# Nanobody Substitutions Against a Putative Pterin-4-alpha-carbinolamine Dehydratase from Roseobacteraceae

Target, putative pterin-4-alpha-carbinolamine dehydratase: MTELLSRAELNTFVTPLENTGWTRTHDGHALSKTFVFADFVSAFDWMTRVARISQEMNHHPEWTNVYKTVAVTLTTHDANGLTMKDITLAQDMDKAANA

Starting nanobody, numbered sequentially from its first residue: QVQLQESGGGLVQAGGSLRLSCAASGNTSGIKLTGWYRQAPGKERELVASIFSTGTINYADSVKGRFTISRDNAKNTVYLQMNSLKPEDTAVYYCAAWGLYYSSGGVTRSGLEAYWGQGTQVTVSS

Structure prediction before any mutation:
Amino acid sequence: MTELLSRAELNTFVTPLENTGWTRTHDGHALSKTFVFADFVSAFDWMTRVARISQEMNHHPEWTNVYKTVAVTLTTHDANGLTMKDITLAQDMDKAANA
Amino acid sequence: QVQLQESGGGLVQAGGSLRLSCAASGNTSGIKLTGWYRQAPGKERELVASIFSTGTINYADSVKGRFTISRDNAKNTVYLQMNSLKPEDTAVYYCAAWGLYYSSGGVTRSGLEAYWGQGTQVTVSS
């Protein structure tokens, strides 16, 4: 999926994500969230589970892991903004973190 | 990879109810979300409601409290219960799904793709 989300779609899909800690960054072209885990192994295990999801979708986050913290930014580079791929991956990341 | 079939549209008086169905076939286990969109004559297509595989449900402000989206996984079917219908709800309603794509031919790829139904007409008379 390479189509940018409409303004109405952004309002509908992003508002629930903001309630779980996501913010719009890069002038609205990206979604960012920092995840904090109990320790490094927990953070890495989560990253491993997300990596499998990301590969299935062929959509990969920009992320940085420092110890128990993973800073994530999601965007669709080819579309220069947010697409359904970003929304879907954000939903899956939250689900995996709460499992 | 995913095929969608809408049903349940028709003509109804204002204040009435209709239930739309979106039956999915094919690679249904890979569906990450299903949504209902609608398009009235001369207007852009707009999102009405969505349901994610994670369980998250979203509604457009114009239908909150009147429409309910639900899913029956055993039947691979997503429903839109439309109550308290208004003439402004008159439109062609489309089911859309975003699902994982796996090539089975000579070119292998993974990805998330959008699939659309053909649409069903809903007409609300005043």
């Amino acid at each position: 999926m390479t189509e940018l989300l409409s303004r109405a779609e952004l309002n509908t899909f992003v508002t629930p994500l903001e309630n779980t800690g996501w913010t719009r960054t890069h002038d609205g072209h990206a979604l960012s969230k920092t995840f904090v885990f109990a320790d490094f192994v927990s953070a890495f295990d989560w990253m491993t589970r997300v990596a499998r999801i990301s590969q299935e979708m062929n959509h990969h986050p920009e992320w940085t892991n420092v110890y128990k913290t993973v800073a994530v930014t999601l965007t669709t580079h080819d579309a220069n903004g947010l697409t359904m791929k970003d929304i879907t991956l954000a939903q899956d990341m939250d689900k995996a973190a709460n499992a | 990879q995913v095929q969608l079939q809408e049903s349940g549209g028709g003509l109804v008086q204002a204040g009435g109810s209709l239930r739309l169905s979106c039956a999915a076939s094919g690679n249904t286990s890979g569906i990450k979300l299903t949504g209902w969109y609608r398009q009235a004559p001369g207007k852009e297509r707009e999102l009405v409601a969505s349901i994610f595989s994670t369980g998250t449900i979203n509604y457009a402000d114009s239908v909150k409290g009147r429409f309910t989206i639900s899913r029956d996984n055993a039947k691979n079917t997503v429903y839109l219960q439309m109550n308290s219908l208004k003439p402004e709800d008159t439109a062609v309603y489309y089911c859309a799904a975003w699902g994982l794509y796996y090539s089975s031919g000579g070119v292998t790829r993974s990805g998330l793709e959008a699939y659309w139904g053909q649409g069903t007409q809903v007409t609300v008379s005043s």

All structures and binding outcomes described here are computed predictions, not laboratory measurements.

## Round 1: Ser110→Arg, Glu113→Lys

Both substitutions lie in CDR3 of the nanobody. The pair is superior by the score and becomes the baseline. Ser110 packs against target Glu56, and Arg110 keeps that contact with a longer, positively charged side chain. Opposite charge probably suits this spot. Neither Glu113 nor Lys113 has a steady target contact, so the contacts assign residue 113 no role.

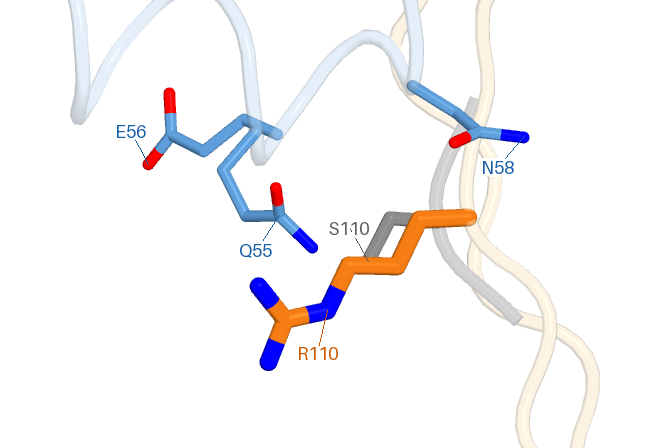
Ser110→Arg near target Gln55, Glu56 and Asn58, with the old side chain in gray, the new one in orange and the target residues in blue. Here and below, any dashes link polar atoms that lie close in one sampled model; a bond that most other predictions lack is treated as absent in the text.

## Round 2: Thr56→Ile, Leu112→Tyr

This round joins a CDR2 substitution to one in CDR3. Predicted binding is greatly reduced, and the baseline stands. Thr56 packs on target Gln91 and hydrogen-bonds to it; Ile56 keeps only the packing, as expected of a side chain with no polar group. Tyr112 retains Leu112's contacts with target Lys85 and Thr88, and adds packing on Met57 and a hydrogen bond to Thr88. Those gains do not rescue the pair, and the contacts alone do not explain so large a loss.

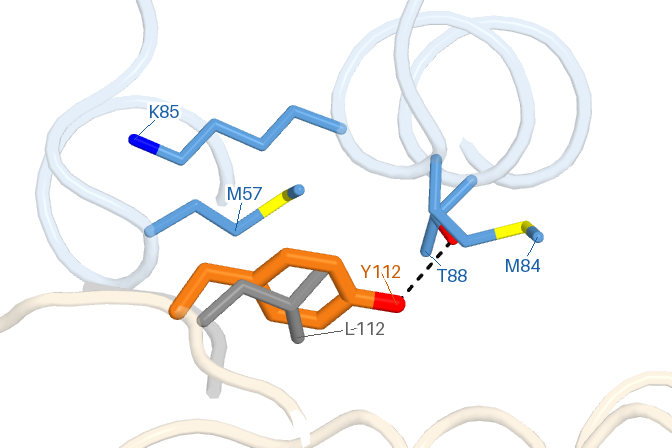
Leu112→Tyr beside target Met57, Met84, Lys85 and Thr88.

## Round 3: Phe52→Leu, Tyr59→Glu

Both positions are in CDR2. The combination is computed to be strongly unfavorable and is not carried forward. In the baseline, Phe52 packs on target Phe13, Ile87 and Gln91, while Tyr59 only grazes Thr12. The variant's predicted placement is too uncertain for its contacts to be read. Leucine lacks the aromatic ring of phenylalanine, which may matter in this pocket, but Glu59 could also contribute.

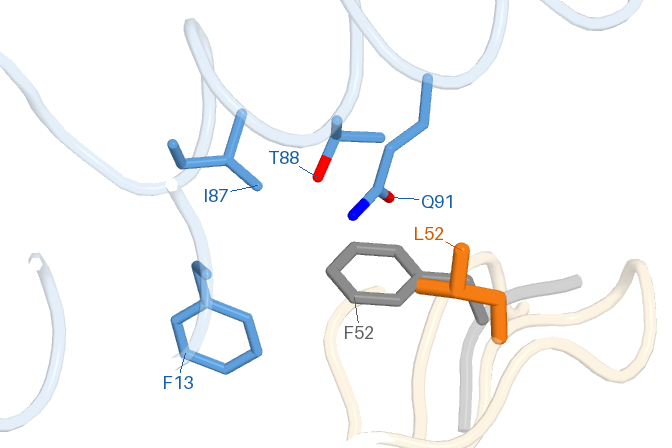
Phe52→Leu with target Phe13, Ile87, Thr88 and Gln91.

## Round 4: Gly30→Arg, Leu33→Val

Here two CDR1 residues change. Together they are predicted to strengthen binding, and both enter the baseline. Gly30 has no steady target contact, whereas Arg30 forms a salt bridge with target Glu56, a plausible source of the gain. Val33 preserves Leu33's packing on target Met84 with a smaller hydrophobic side chain, and the unchanged Phe52 now reaches Met84 too. The separate contributions remain unresolved.

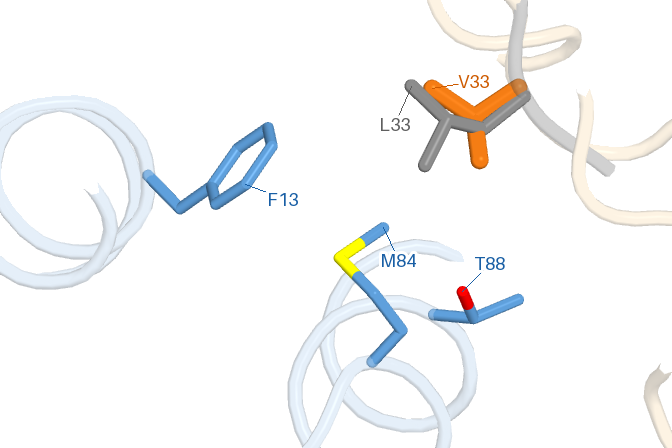
Leu33→Val with target Phe13, Met84 and Thr88.

## Round 5: Ser53→Pro, Thr54→Tyr, Gly111→Asp

Two CDR2 substitutions accompany one in CDR3. The trio is far inferior by the score, leaving the baseline as it was. Thr54 hydrogen-bonds to target Gln91 and packs on Gln91 and Lys95; Tyr54 engages only Lys95, through packing and a hydrogen bond. Asp111 gives up Gly111's backbone-to-backbone hydrogen bond with target Glu56 for a salt bridge with Lys85. Pro53 loses a marginal contact with Lys95, and Phe52 loses Met84. The bulk of tyrosine may fit poorly beside Gln91, though the three effects cannot be separated.

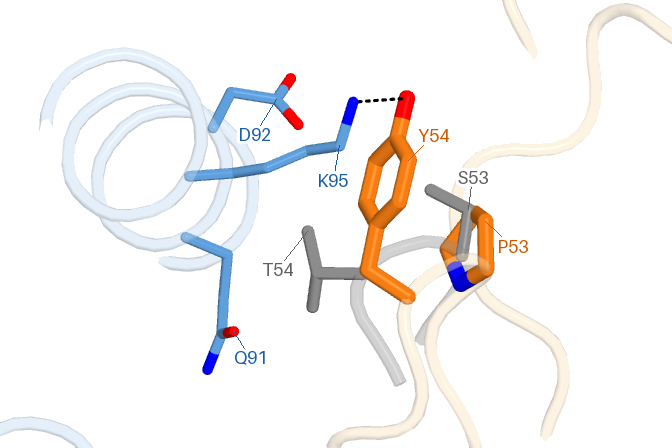
Thr54→Tyr and Ser53→Pro with target Gln91, Asp92 and Lys95.

## Round 6: Thr56→Gly, Asn58→Val, Thr108→Lys

The first two substitutions are in CDR2, the third in CDR3. Predicted binding is essentially unchanged, and none is adopted. Gly56 sheds Thr56's hydrogen bond to target Gln91 and nearly all its packing on Pro16 and Gln91. Val58 holds Asn58's contacts with target Thr12 and Pro16 and adds Phe13, where a hydrophobic side chain is a natural partner. Residue 108 makes no steady contact in either form, and Tyr37 loses its hydrogen bond to target Glu9. A gain at 58 may offset a loss at 56, but this round cannot show it.

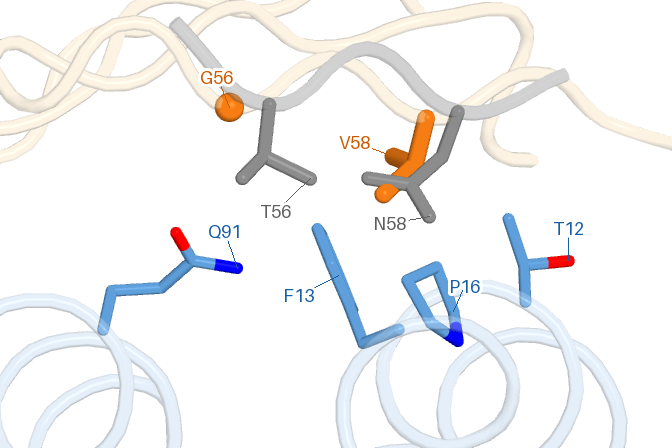
Asn58→Val and Thr56→Gly near target Thr12, Phe13, Pro16 and Gln91.

## Round 7: Gly99→Ala, Thr108→Lys

Both residues belong to CDR3. The score scarcely moves, and the baseline is retained. Neither position has a steady target contact before or after the change, which is consistent with a neutral result. The existing Arg110 picks up a salt bridge with target Glu56, but no overall gain is predicted.

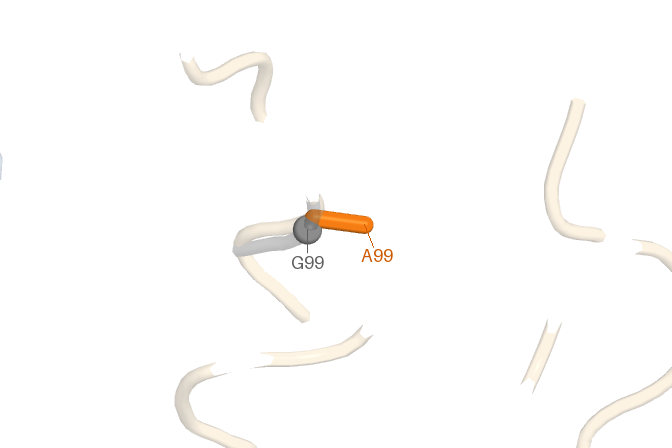
Gly99→Ala, with no target residue close enough to be drawn.

## Round 8: Thr54→Asn, Leu112→Ile

One substitution falls in CDR2, the other in CDR3. The pair is predicted to weaken binding severely and is dropped. Asn54 loses Thr54's hydrogen bond to target Gln91 and makes only marginal contact with Gln91 and Lys95. Neighboring Thr56 also loses its contacts with Gln91. Ile112 keeps Leu112's packing on Lys85 and Thr88 but exchanges Met84 for Met57. The weakened contact with Gln91 may explain part of the drop; being polar is evidently not enough at position 54.

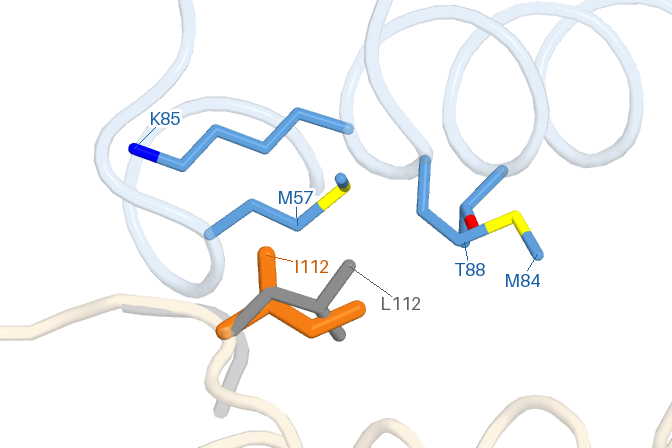
Leu112→Ile with target Met57, Met84, Lys85 and Thr88.

## Round 9: Ser50→Asn, Phe52→Leu

This CDR2 pair revisits Phe52→Leu with a different partner. It is computed to be highly unfavorable, so the baseline persists. Ser50 packs on target Phe13, and Phe52 covers Phe13, Met84, Ile87 and Gln91. No reliable placement emerges for the variant, so its new contacts remain unknown. Loss of the aromatic ring is again a reasonable suspect, with Asn50 a possible contributor.

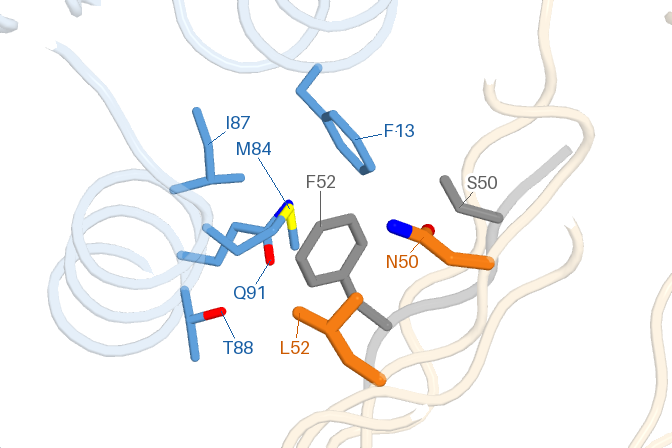
Phe52→Leu and Ser50→Asn around target Phe13, Met84, Ile87, Thr88 and Gln91.

## Round 10: Val33→Lys, Phe52→Thr

The substitutions sit in CDR1 and CDR2. Predicted binding is reduced by a wide margin, and neither is kept. Val33 packs on target Met84, beside the broader hydrophobic contact made by Phe52. The variant again lacks a dependable predicted placement. Charged Lys33 and small, polar Thr52 both probably suit this greasy surface less well, but their effects are not separated.

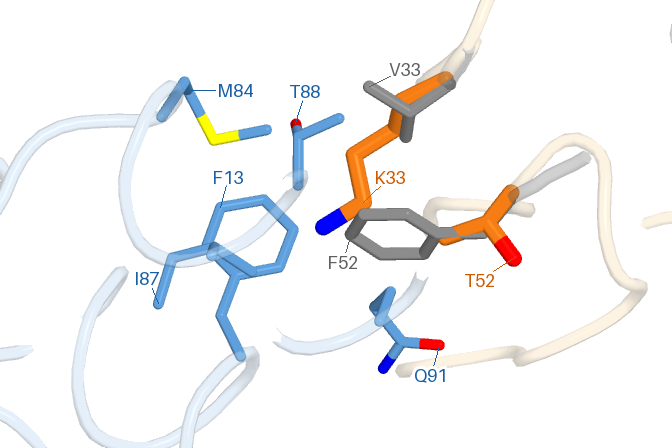
Phe52→Thr and Val33→Lys, laid onto the earlier design's pose, with target Phe13, Met84, Ile87, Thr88 and Gln91.

## Round 11: Asn58→Val, Gly99→Ala, Gly106→Pro

Asn58→Val in CDR2 returns with two CDR3 substitutions. The trio is superior by the score, and all three join the baseline. Val58 packs on target Thr12, Phe13 and Pro16, adding Phe13 to Asn58's contacts; this hydrophobic match may help. Residues 99 and 106 have no steady target contacts before or after, and Tyr37 loses its hydrogen bond to target Glu9. Credit cannot be assigned to Val58 alone, since Pro106 is also new.

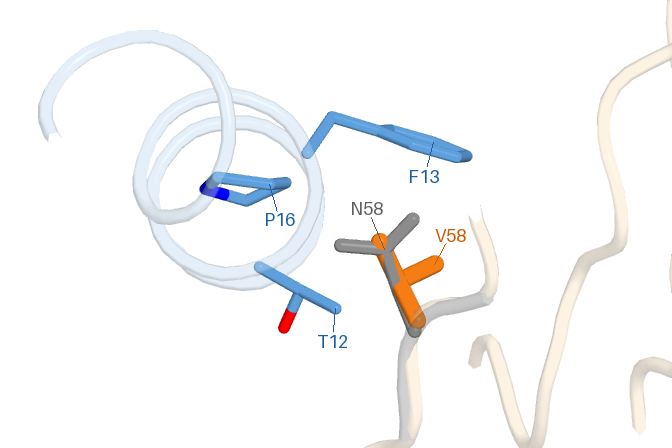
Asn58→Val with target Thr12, Phe13 and Pro16.

## Round 12: Thr56→Leu, Gly111→Lys

A CDR2 substitution is paired with one in CDR3. The result is inferior by the score, and the baseline holds. Leu56 keeps Thr56's packing on target Pro16 and Gln91 but, having no polar group, loses the hydrogen bond to Gln91. Lys111 loses Gly111's backbone pairing with target Glu56, leaving slight contact with Glu56 and Met57. Either loss could contribute.

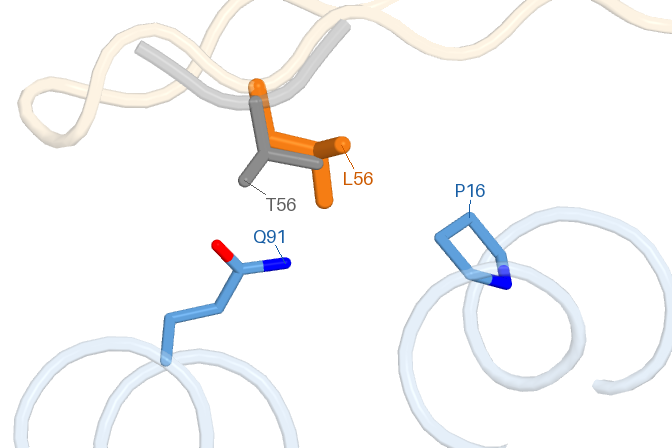
Thr56→Leu with target Pro16 and Gln91.

## Round 13: Phe52→Ser, Thr54→Asp

Both substitutions are in CDR2. They are predicted to weaken binding drastically and are rejected. The nanobody adopts a different predicted pose, in which neither Ser52 nor Asp54 has a steady target contact. Phe52's packing and Thr54's contacts with target Gln91 and Lys95 are therefore gone. Small, polar Ser52 probably cannot replace the hydrophobic contact of phenylalanine, while the share due to Asp54 is unknown.

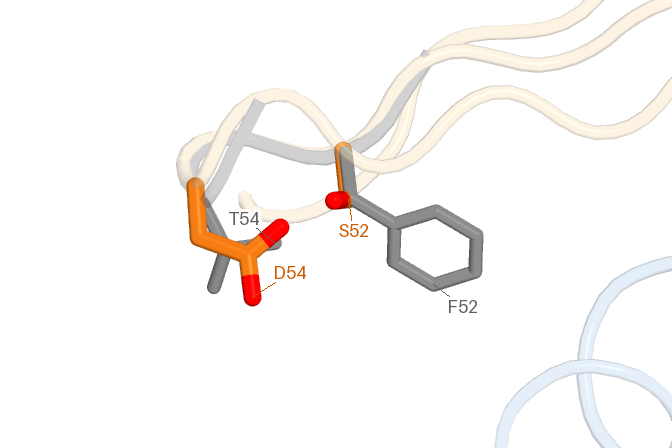
Phe52→Ser and Thr54→Asp, with the old binder laid onto the new pose and no target residue close enough to be drawn.

## Round 14: Leu100→Ile, Gly111→Tyr

Two CDR3 residues change. Predicted binding is reduced, and the baseline remains in place. Ile100 maintains Leu100's packing on target Glu56 and Met57. Tyr111 loses Gly111's backbone hydrogen bond and only brushes target Glu56, Met57 and Asn58. Around Glu56, Arg30 loses its salt bridge while Arg110 gains one and Tyr102 gains a hydrogen bond. Tyrosine's bulk may disturb this crowded area, but the mixed contacts do not settle the cause.

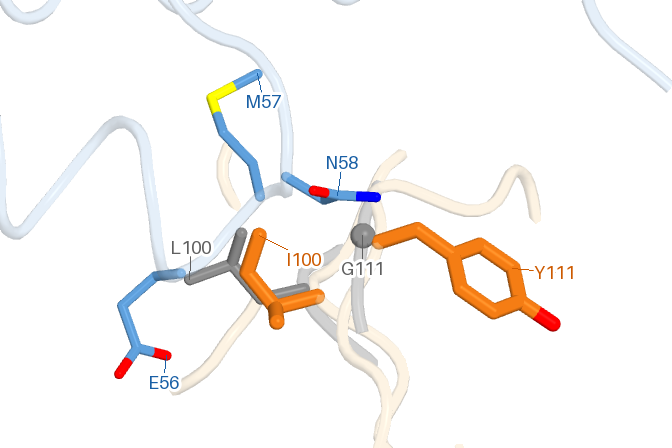
Leu100→Ile and Gly111→Tyr near target Glu56, Met57 and Asn58.

## Round 15: Ser53→Gln, Thr54→Leu, Thr56→Arg

All three substitutions fall in CDR2. The set is computed to be unfavorable and is not retained. Leu54 still packs on target Lys95 but loses Gln91, including the hydrogen bond. Arg56 keeps packing on Pro16 and Gln91 without Thr56's hydrogen bond. Gln53 loses marginal contacts with Asp92 and Lys95, and Val58 loses Pro16. Tyr37 regains a hydrogen bond to target Glu9, which does not compensate. The reduced polar contact with Gln91 is a likely factor.

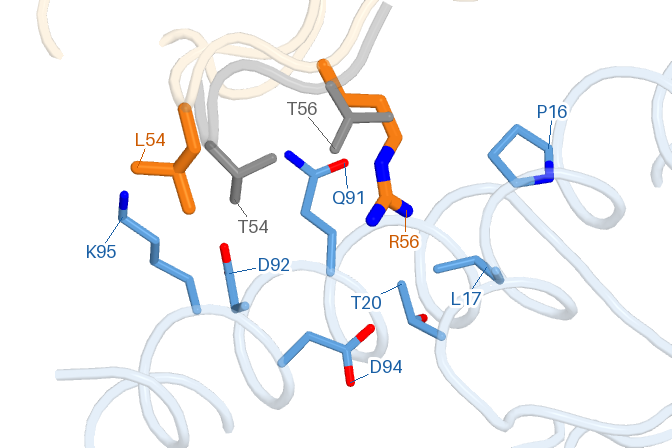
Thr56→Arg and Thr54→Leu with target Pro16, Leu17, Thr20, Gln91, Asp92, Asp94 and Lys95.

## Round 16: Ser50→Thr, Thr54→Gly, Leu100→Asp

Two CDR2 substitutions are combined with one in CDR3. Together they are inferior by the score, and the baseline is unchanged. Thr50 still packs on target Phe13, but Gly54 loses Gln91 and barely meets Lys95. Asp100 keeps Glu56 and loses Met57; placing two negative charges together is probably unhelpful. Gly111's backbone bond to Glu56 and Thr56's packing on Pro16 also disappear, despite new contacts from Tyr37 to Glu9 and a salt bridge from Arg110 to Glu56.

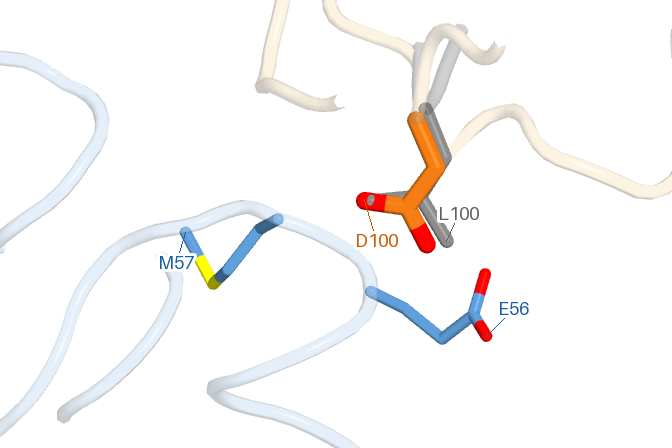
Leu100→Asp with target Glu56 and Met57.

## Final design

The best design is the baseline set in Round 11. It carries Gly30→Arg, Leu33→Val, Asn58→Val, Gly99→Ala, Gly106→Pro, Ser110→Arg and Glu113→Lys, and its predicted binding is far better than that of the starting nanobody.

Final nanobody: QVQLQESGGGLVQAGGSLRLSCAASGNTSRIKVTGWYRQAPGKERELVASIFSTGTIVYADSVKGRFTISRDNAKNTVYLQMNSLKPEDTAVYYCAAWALYYSSGPVTRRGLKAYWGQGTQVTVSS

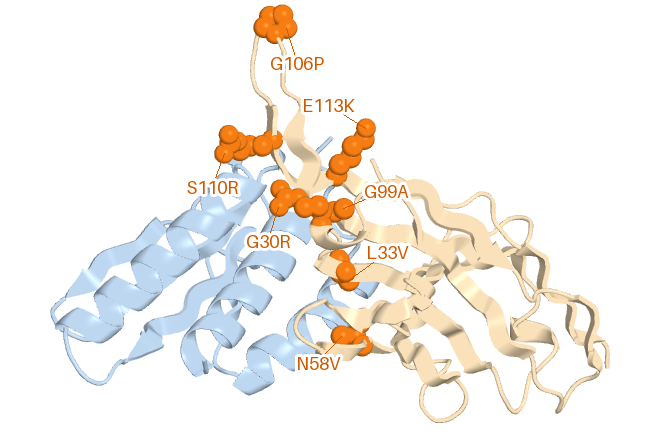
The whole final complex, with the target in pale blue, the binder in pale orange and side chains that differ from the start as orange spheres.

## What this target wants from a binder

The predictions favor a hydrophobic center framed by polar and charged contacts. Phe52 is its clearest feature: it packs on target Phe13, Met84, Ile87 and Gln91, and every round replacing it with leucine, threonine or serine falls far behind, although always alongside another substitution. Position 33 accepts a small hydrophobic residue against Met84, while lysine appears only in a failing pair. Valine at 58 suits Thr12, Phe13 and Pro16, with a neutral and a favorable round behind it.

At the Gln91 edge, threonine at 54 is the best-supported choice. Tyrosine, asparagine, aspartate, leucine and glycine all occur in losing combinations. Thr56 is also favored, but less firmly, because its replacement by glycine accompanies an unchanged result.

Near Glu56, the predictions favor arginine at 30 and 110, and glycine at 111, where its backbone pairs with the target. Leucine at 100 and 112 is best left alone, as is serine at 50, though their alternatives were never isolated. What to avoid is loss of the aromatic ring at 52, added negative charge facing Glu56, and bulky or charged side chains at 111.